Researcher: A loop phenylalanine sits beside helices rich in leucine and aspartate at this site on an Actinomycetes S-adenosylmethionine decarboxylase.

The target sequence is: MTTPETDVEREIRAMVADATRLDPEYLAGLPADTELFGPQIALTSLAGVALLAAVKKRYDVDVADLDIGLDSLESIGTLARFVTRVIHPDAP

The starting antibody Fv is: VH: QVQLVQSGAEVKKPGASVKVSCKASGYNLTFSAIHWVRQAPGQGLEWMGRIILDNGDTKYAPRLQDRVTMTRDTSTSTVYMELSSLRSEDTAVYYCARYITRGPDYWGQGTTVTVSS VL: DVVMTQSPLSLPVTLGQPASISCKSSQSLSNFLQKLGMNWFQQRPGQSPRRLIYEVSKRDSGVPDRFSGSGSGTDFTLKISRVEAEDVGVYYCMQKLIGSVTFGQGTRLEIK

How do they meet?

Modeller: Every structure and binding outcome here is computed, with nothing measured in an assay. HC and LC mark the antibody's heavy and light chains, each numbered sequentially; unmarked residues are the target's. The LC loops cover a hydrophobic patch around F37, V49, L52 and L73. The HC loops face I68, R85 and an acidic stretch from D62 to E74.

Researcher: Does HC R to N at position 102, with LC F to R at position 32, improve or worsen binding?

Modeller: It greatly worsens predicted binding. HC R102 forms salt bridges with D62 and D65, while LC F32 lies against S45, G48, V49, L52 and L73. This candidate cannot be placed reliably, and either mutation could be responsible.

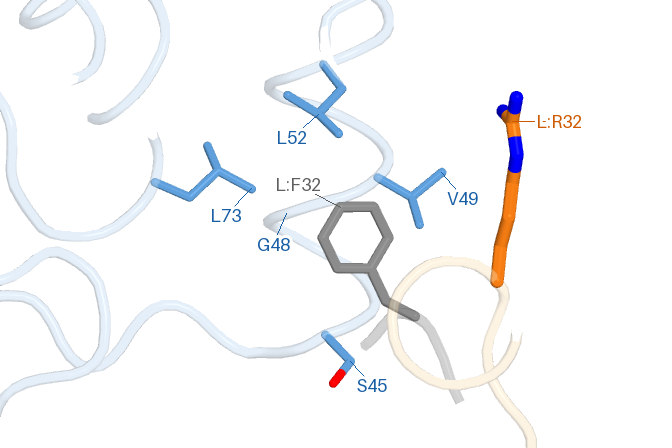
LC F to R at position 32 near S45, V49, L52 and L73, with the old side chain gray, the new one orange and target residues blue. Dashes in these pictures mark polar contacts in a single prediction; only those that persist from model to model count as bonds in the text.

Researcher: What's the verdict on LC F to S at position 32 with LC G to E at position 99?

Modeller: Unfavorable: much weaker predicted binding, with no dependable pose. Serine removes the ring from the hydrophobic patch, and glutamate brings negative charge near D71. Both plausibly hurt.

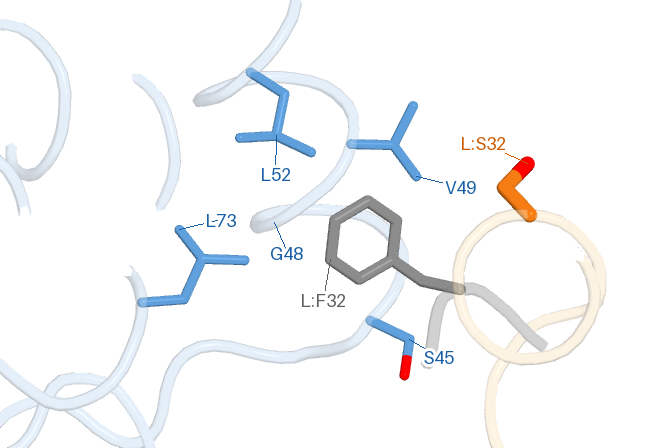
LC F to S at position 32, with target S45, V49, L52 and L73.

Researcher: After LC S to P at position 30, does the antibody attach better?

Modeller: Yes, it is predicted to. Serine only grazes S45, whereas proline rests against both S45 and F37 and may also stiffen CDR-L1. Although HC R102 loses its contact with A64, this candidate becomes the baseline.

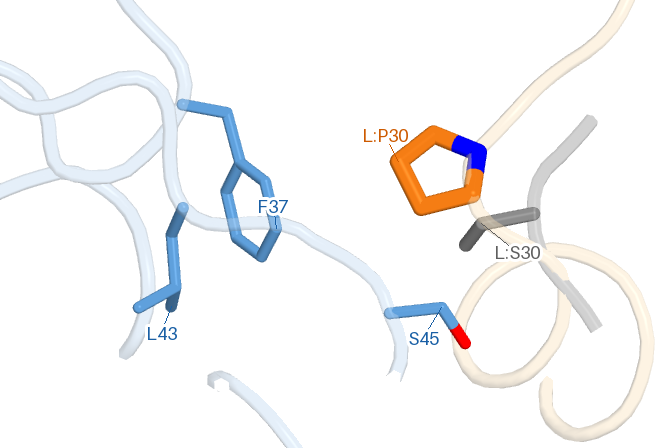
LC S to P at position 30, with target F37, L43 and S45.

Researcher: Would HC T to P at position 30, with LC G to N at position 99, mature affinity?

Modeller: Yes, modelled affinity rises, and both mutations join the baseline. In CDR-L3, LC N99 keeps the backbone hydrogen bond to D71, packs against that residue and adds a hydrogen bond to E74. HC P30 has no consistent contact, where threonine brushes R85. Elsewhere, D67 trades its bonds with HC S32 and HC R98 for one with HC H35, and CDR-H3 engages L66. Neither mutation can take sole credit.

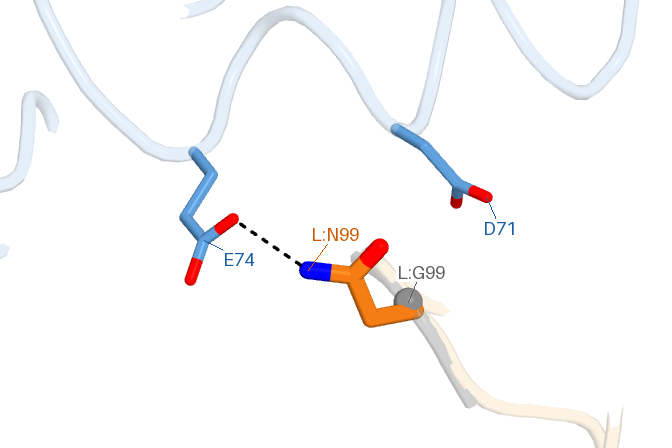
LC G to N at position 99, with target D71 and E74.

Researcher: Does HC T to D at position 101, with LC L to M at position 36, help or hurt?

Modeller: It hurts predicted binding. HC T101 in CDR-H3 hydrogen-bonds to the backbone of D65, L66 and D67. Aspartate loses those bonds, perhaps because it lacks the hydroxyl donor and faces an acidic stretch. LC M36 keeps L70 but exchanges A64 for G69, so it may contribute too.

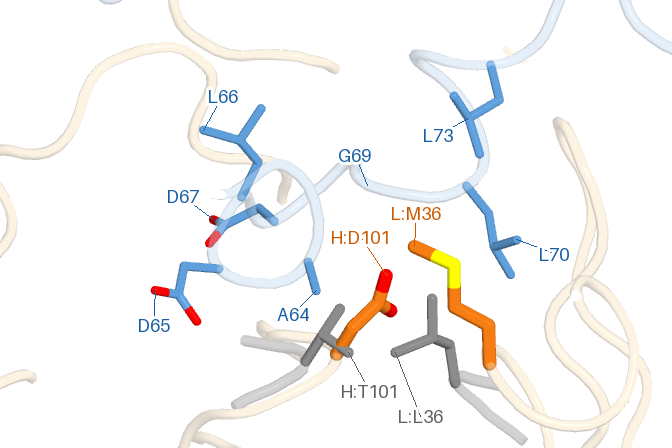
HC T to D at position 101 and LC L to M at position 36, with target A64, D65, L66, D67 and L70.

Researcher: What's the verdict on LC P to Y at position 30?

Modeller: Much weaker binding is expected. Proline fits against F37 and S45, while the tyrosine candidate has no trustworthy pose. The larger ring may not fit, or the loop may lose a useful constraint.

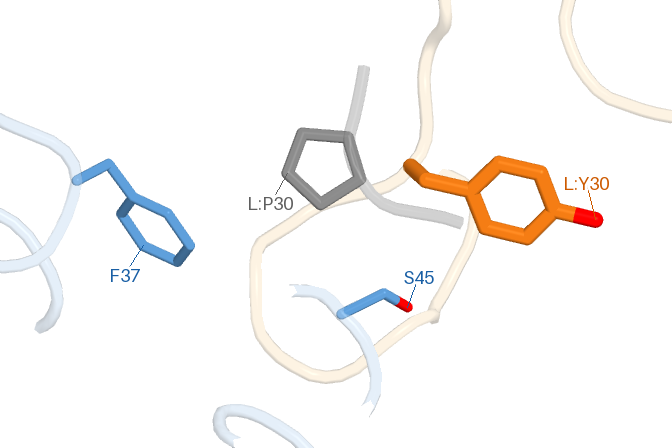
LC P to Y at position 30, laid onto the baseline pose beside F37 and S45.

Researcher: With only LC F to S at position 32, does the antibody attach better?

Modeller: No, far less well in the prediction, and its placement is uncertain. The baseline phenylalanine contacts F37, S45, G48, V49 and L52. Replacing it is damaging even alone, probably because serine cannot cover that surface.

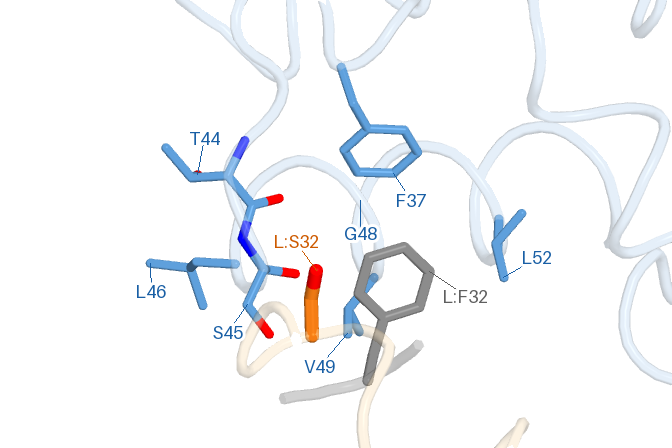
LC F to S at position 32, laid onto the baseline pose beside F37, S45, V49 and L52.

Researcher: Would LC F to T at position 32 mature affinity?

Modeller: No, it sharply erodes predicted affinity, again without a reliable complex. Threonine's extra methyl group is apparently no substitute for a ring spanning F37 to L52.

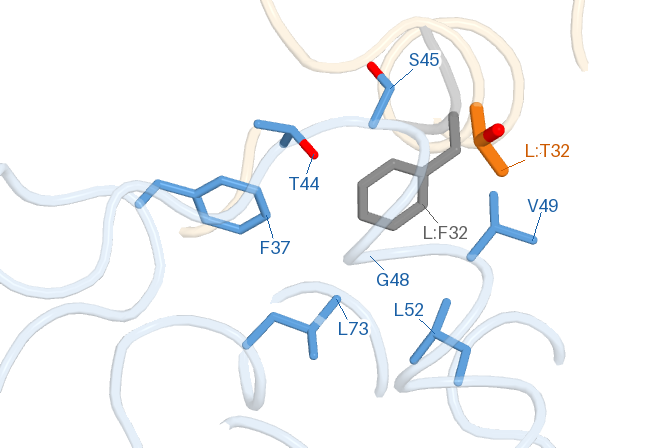
LC F to T at position 32, with target F37, V49, L52 and L73.

Researcher: Does LC K to Y at position 96 improve or worsen binding?

Modeller: It worsens modelled binding. Both side chains reach L70 from CDR-L3, but tyrosine replaces the salt bridge to D71 with packing and a hydrogen bond. CDR-H3 also loses bonds to the D65 and L66 backbone. Positive charge seems better suited to this acidic spot.

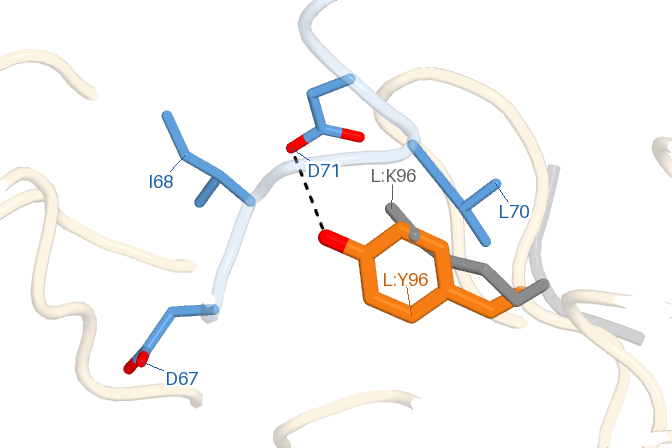
LC K to Y at position 96, with target D67, L70 and D71.

Researcher: What's the verdict on HC P to T at position 30 with LC N to L at position 99?

Modeller: Unfavorable: weaker computed binding. Leucine touches E74, but the hydrogen bonds to D71 and E74 disappear, and the restored threonine only skims R85. The lost bonds are a plausible cause, though the mutations' effects cannot be separated.

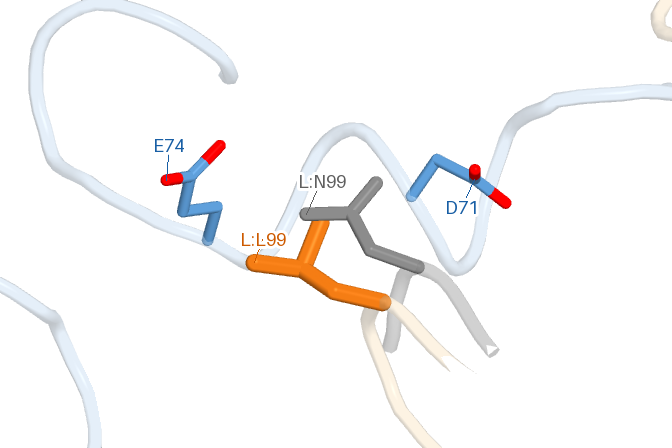
LC N to L at position 99, with target D71 and E74.

Researcher: After HC F to D at position 31 and LC N to H at position 99, is attachment better?

Modeller: No, it is predicted to be poorer. HC F31 in CDR-H1 leans on I68 and R85, whereas aspartate hardly reaches D67 and I68. LC H99 contacts E74 but loses both of asparagine's hydrogen bonds. Either loss could matter.

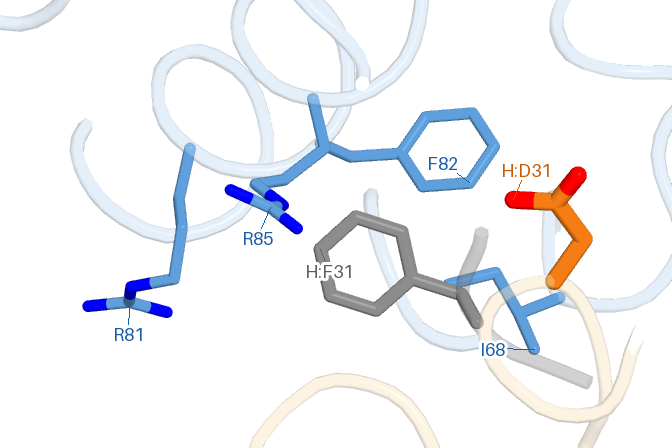
HC F to D at position 31, with target I68, F82 and R85.

Researcher: Would LC I to V at position 98 count as affinity-maturing?

Modeller: No, predicted affinity falls steeply. Isoleucine spans F37, D71, L73 and E74, while valine retains only F37 and L73. HC contacts with L66 also vanish. Shorter reach may explain the direction, but hardly the size of the drop.

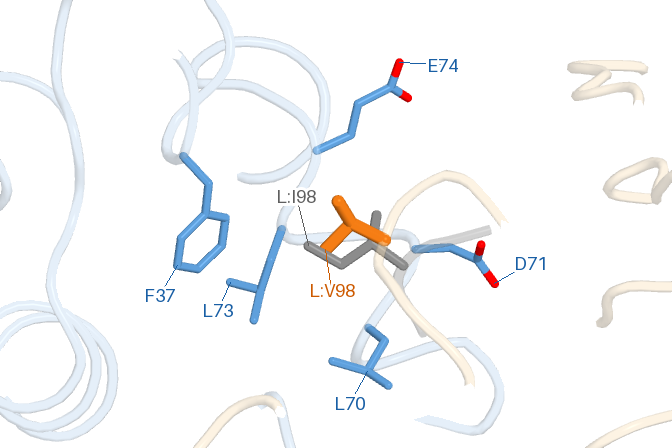
LC I to V at position 98, with target F37, D71, L73 and E74.

Researcher: Does LC F to Y at position 32 improve or worsen binding?

Modeller: Neither; the prediction looks neutral, so the baseline keeps phenylalanine. Tyrosine gives up F37 and G48 but still covers S45, V49 and L52 and keeps the backbone hydrogen bond to S45. Given the serine and threonine results, a broad ring seems to be what matters.

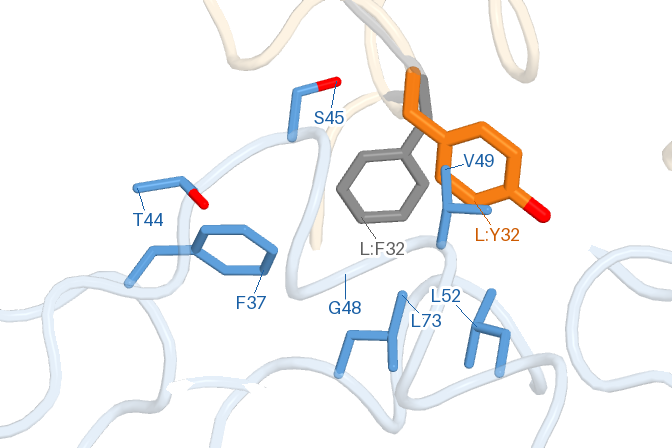
LC F to Y at position 32, with target F37, S45, V49 and L52.

Researcher: What's the verdict on HC F to L at position 31?

Modeller: Favorable: stronger predicted binding, and leucine enters the baseline. Packing shifts from I68 and R85 to R85 and V86. A branched hydrophobic side chain may fit this helix face better than a flat ring.

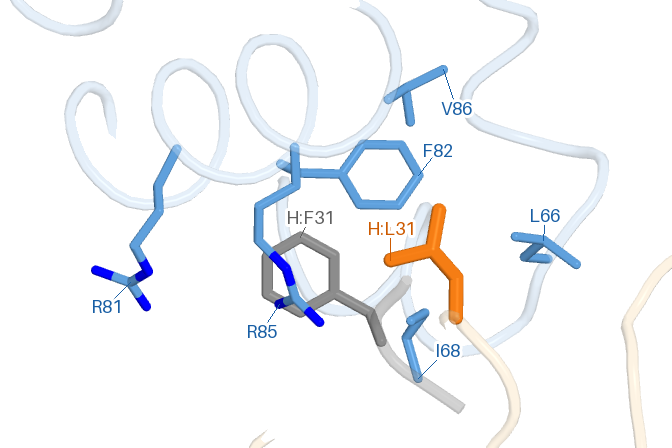
HC F to L at position 31, with target I68, F82, R85 and V86.

Researcher: After HC I to N at position 100, does the antibody attach better?

Modeller: No, it is expected to attach less well. Isoleucine sits against L66, while asparagine merely grazes D67. New salt bridges from HC K59 to E74 and LC K96 to D67 apparently cannot offset the lost hydrophobic contact.

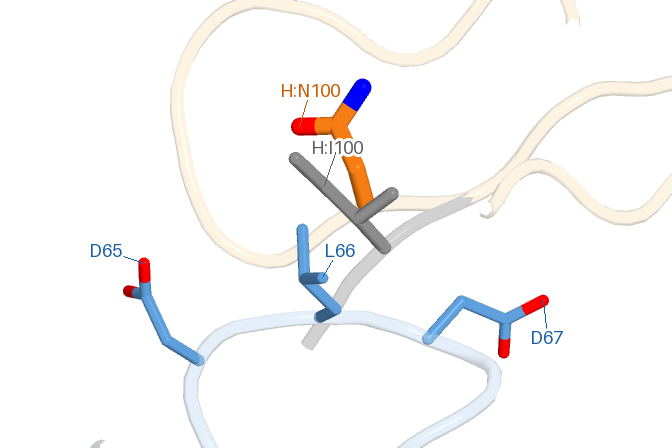
HC I to N at position 100, with target D65, L66 and D67.

Researcher: Would HC I to H at position 52 mature affinity?

Modeller: No, modelled affinity stays about flat, and isoleucine remains. Histidine keeps this CDR-H2 contact with I68 and adds a hydrogen bond to D71, while LC L36 loses L70. The contacts alone don't explain why nothing is gained.

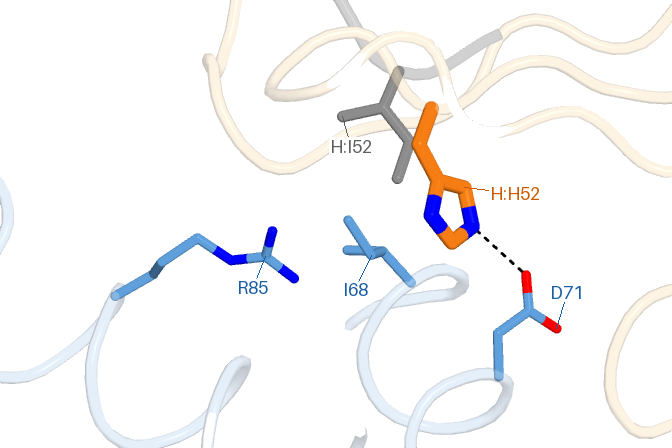
HC I to H at position 52, with target I68, D71 and R85.

Researcher: Which candidate is best overall?

Modeller: The one carrying LC P30, LC N99, HC P30 and HC L31, which is predicted to bind far better than the start.

Its sequence is: VH: QVQLVQSGAEVKKPGASVKVSCKASGYNLPLSAIHWVRQAPGQGLEWMGRIILDNGDTKYAPRLQDRVTMTRDTSTSTVYMELSSLRSEDTAVYYCARYITRGPDYWGQGTTVTVSS VL: DVVMTQSPLSLPVTLGQPASISCKSSQSLPNFLQKLGMNWFQQRPGQSPRRLIYEVSKRDSGVPDRFSGSGSGTDFTLKISRVEAEDVGVYYCMQKLINSVTFGQGTRLEIK

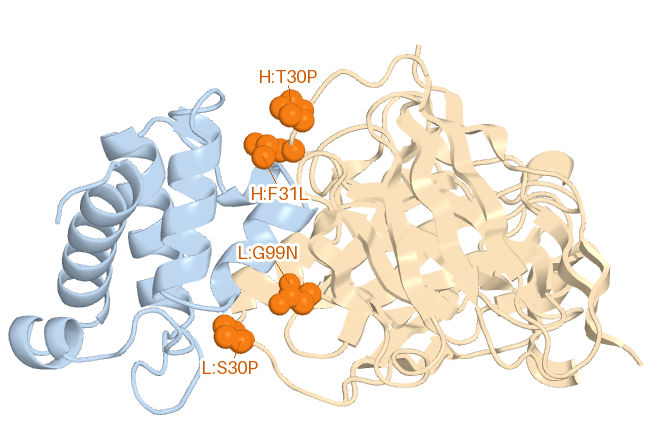
The whole final complex, with the target pale blue, the antibody pale orange and side chains that differ from the start as orange spheres.

Researcher: What does this target want from a binder?

Modeller: On the hydrophobic patch, the predictions favor an aromatic ring at LC position 32, proline at LC 30 and isoleucine at LC 98. Near D71 and E74, they favor positive charge at LC 96 and probably a hydrogen-bonding asparagine at LC 99, though its gain comes paired with HC P30. They also favor aliphatic side chains at HC 31, against R85 and V86, and at HC 100, against L66. HC T101 and HC R102 supply hydrogen bonds and salt bridges to the acidic stretch, although neither is varied alone.

The predictions weigh most heavily against small polar residues at LC 32, tyrosine at LC 30 and valine at LC 98. Added negative charge also looks risky, though that evidence comes only from paired mutations.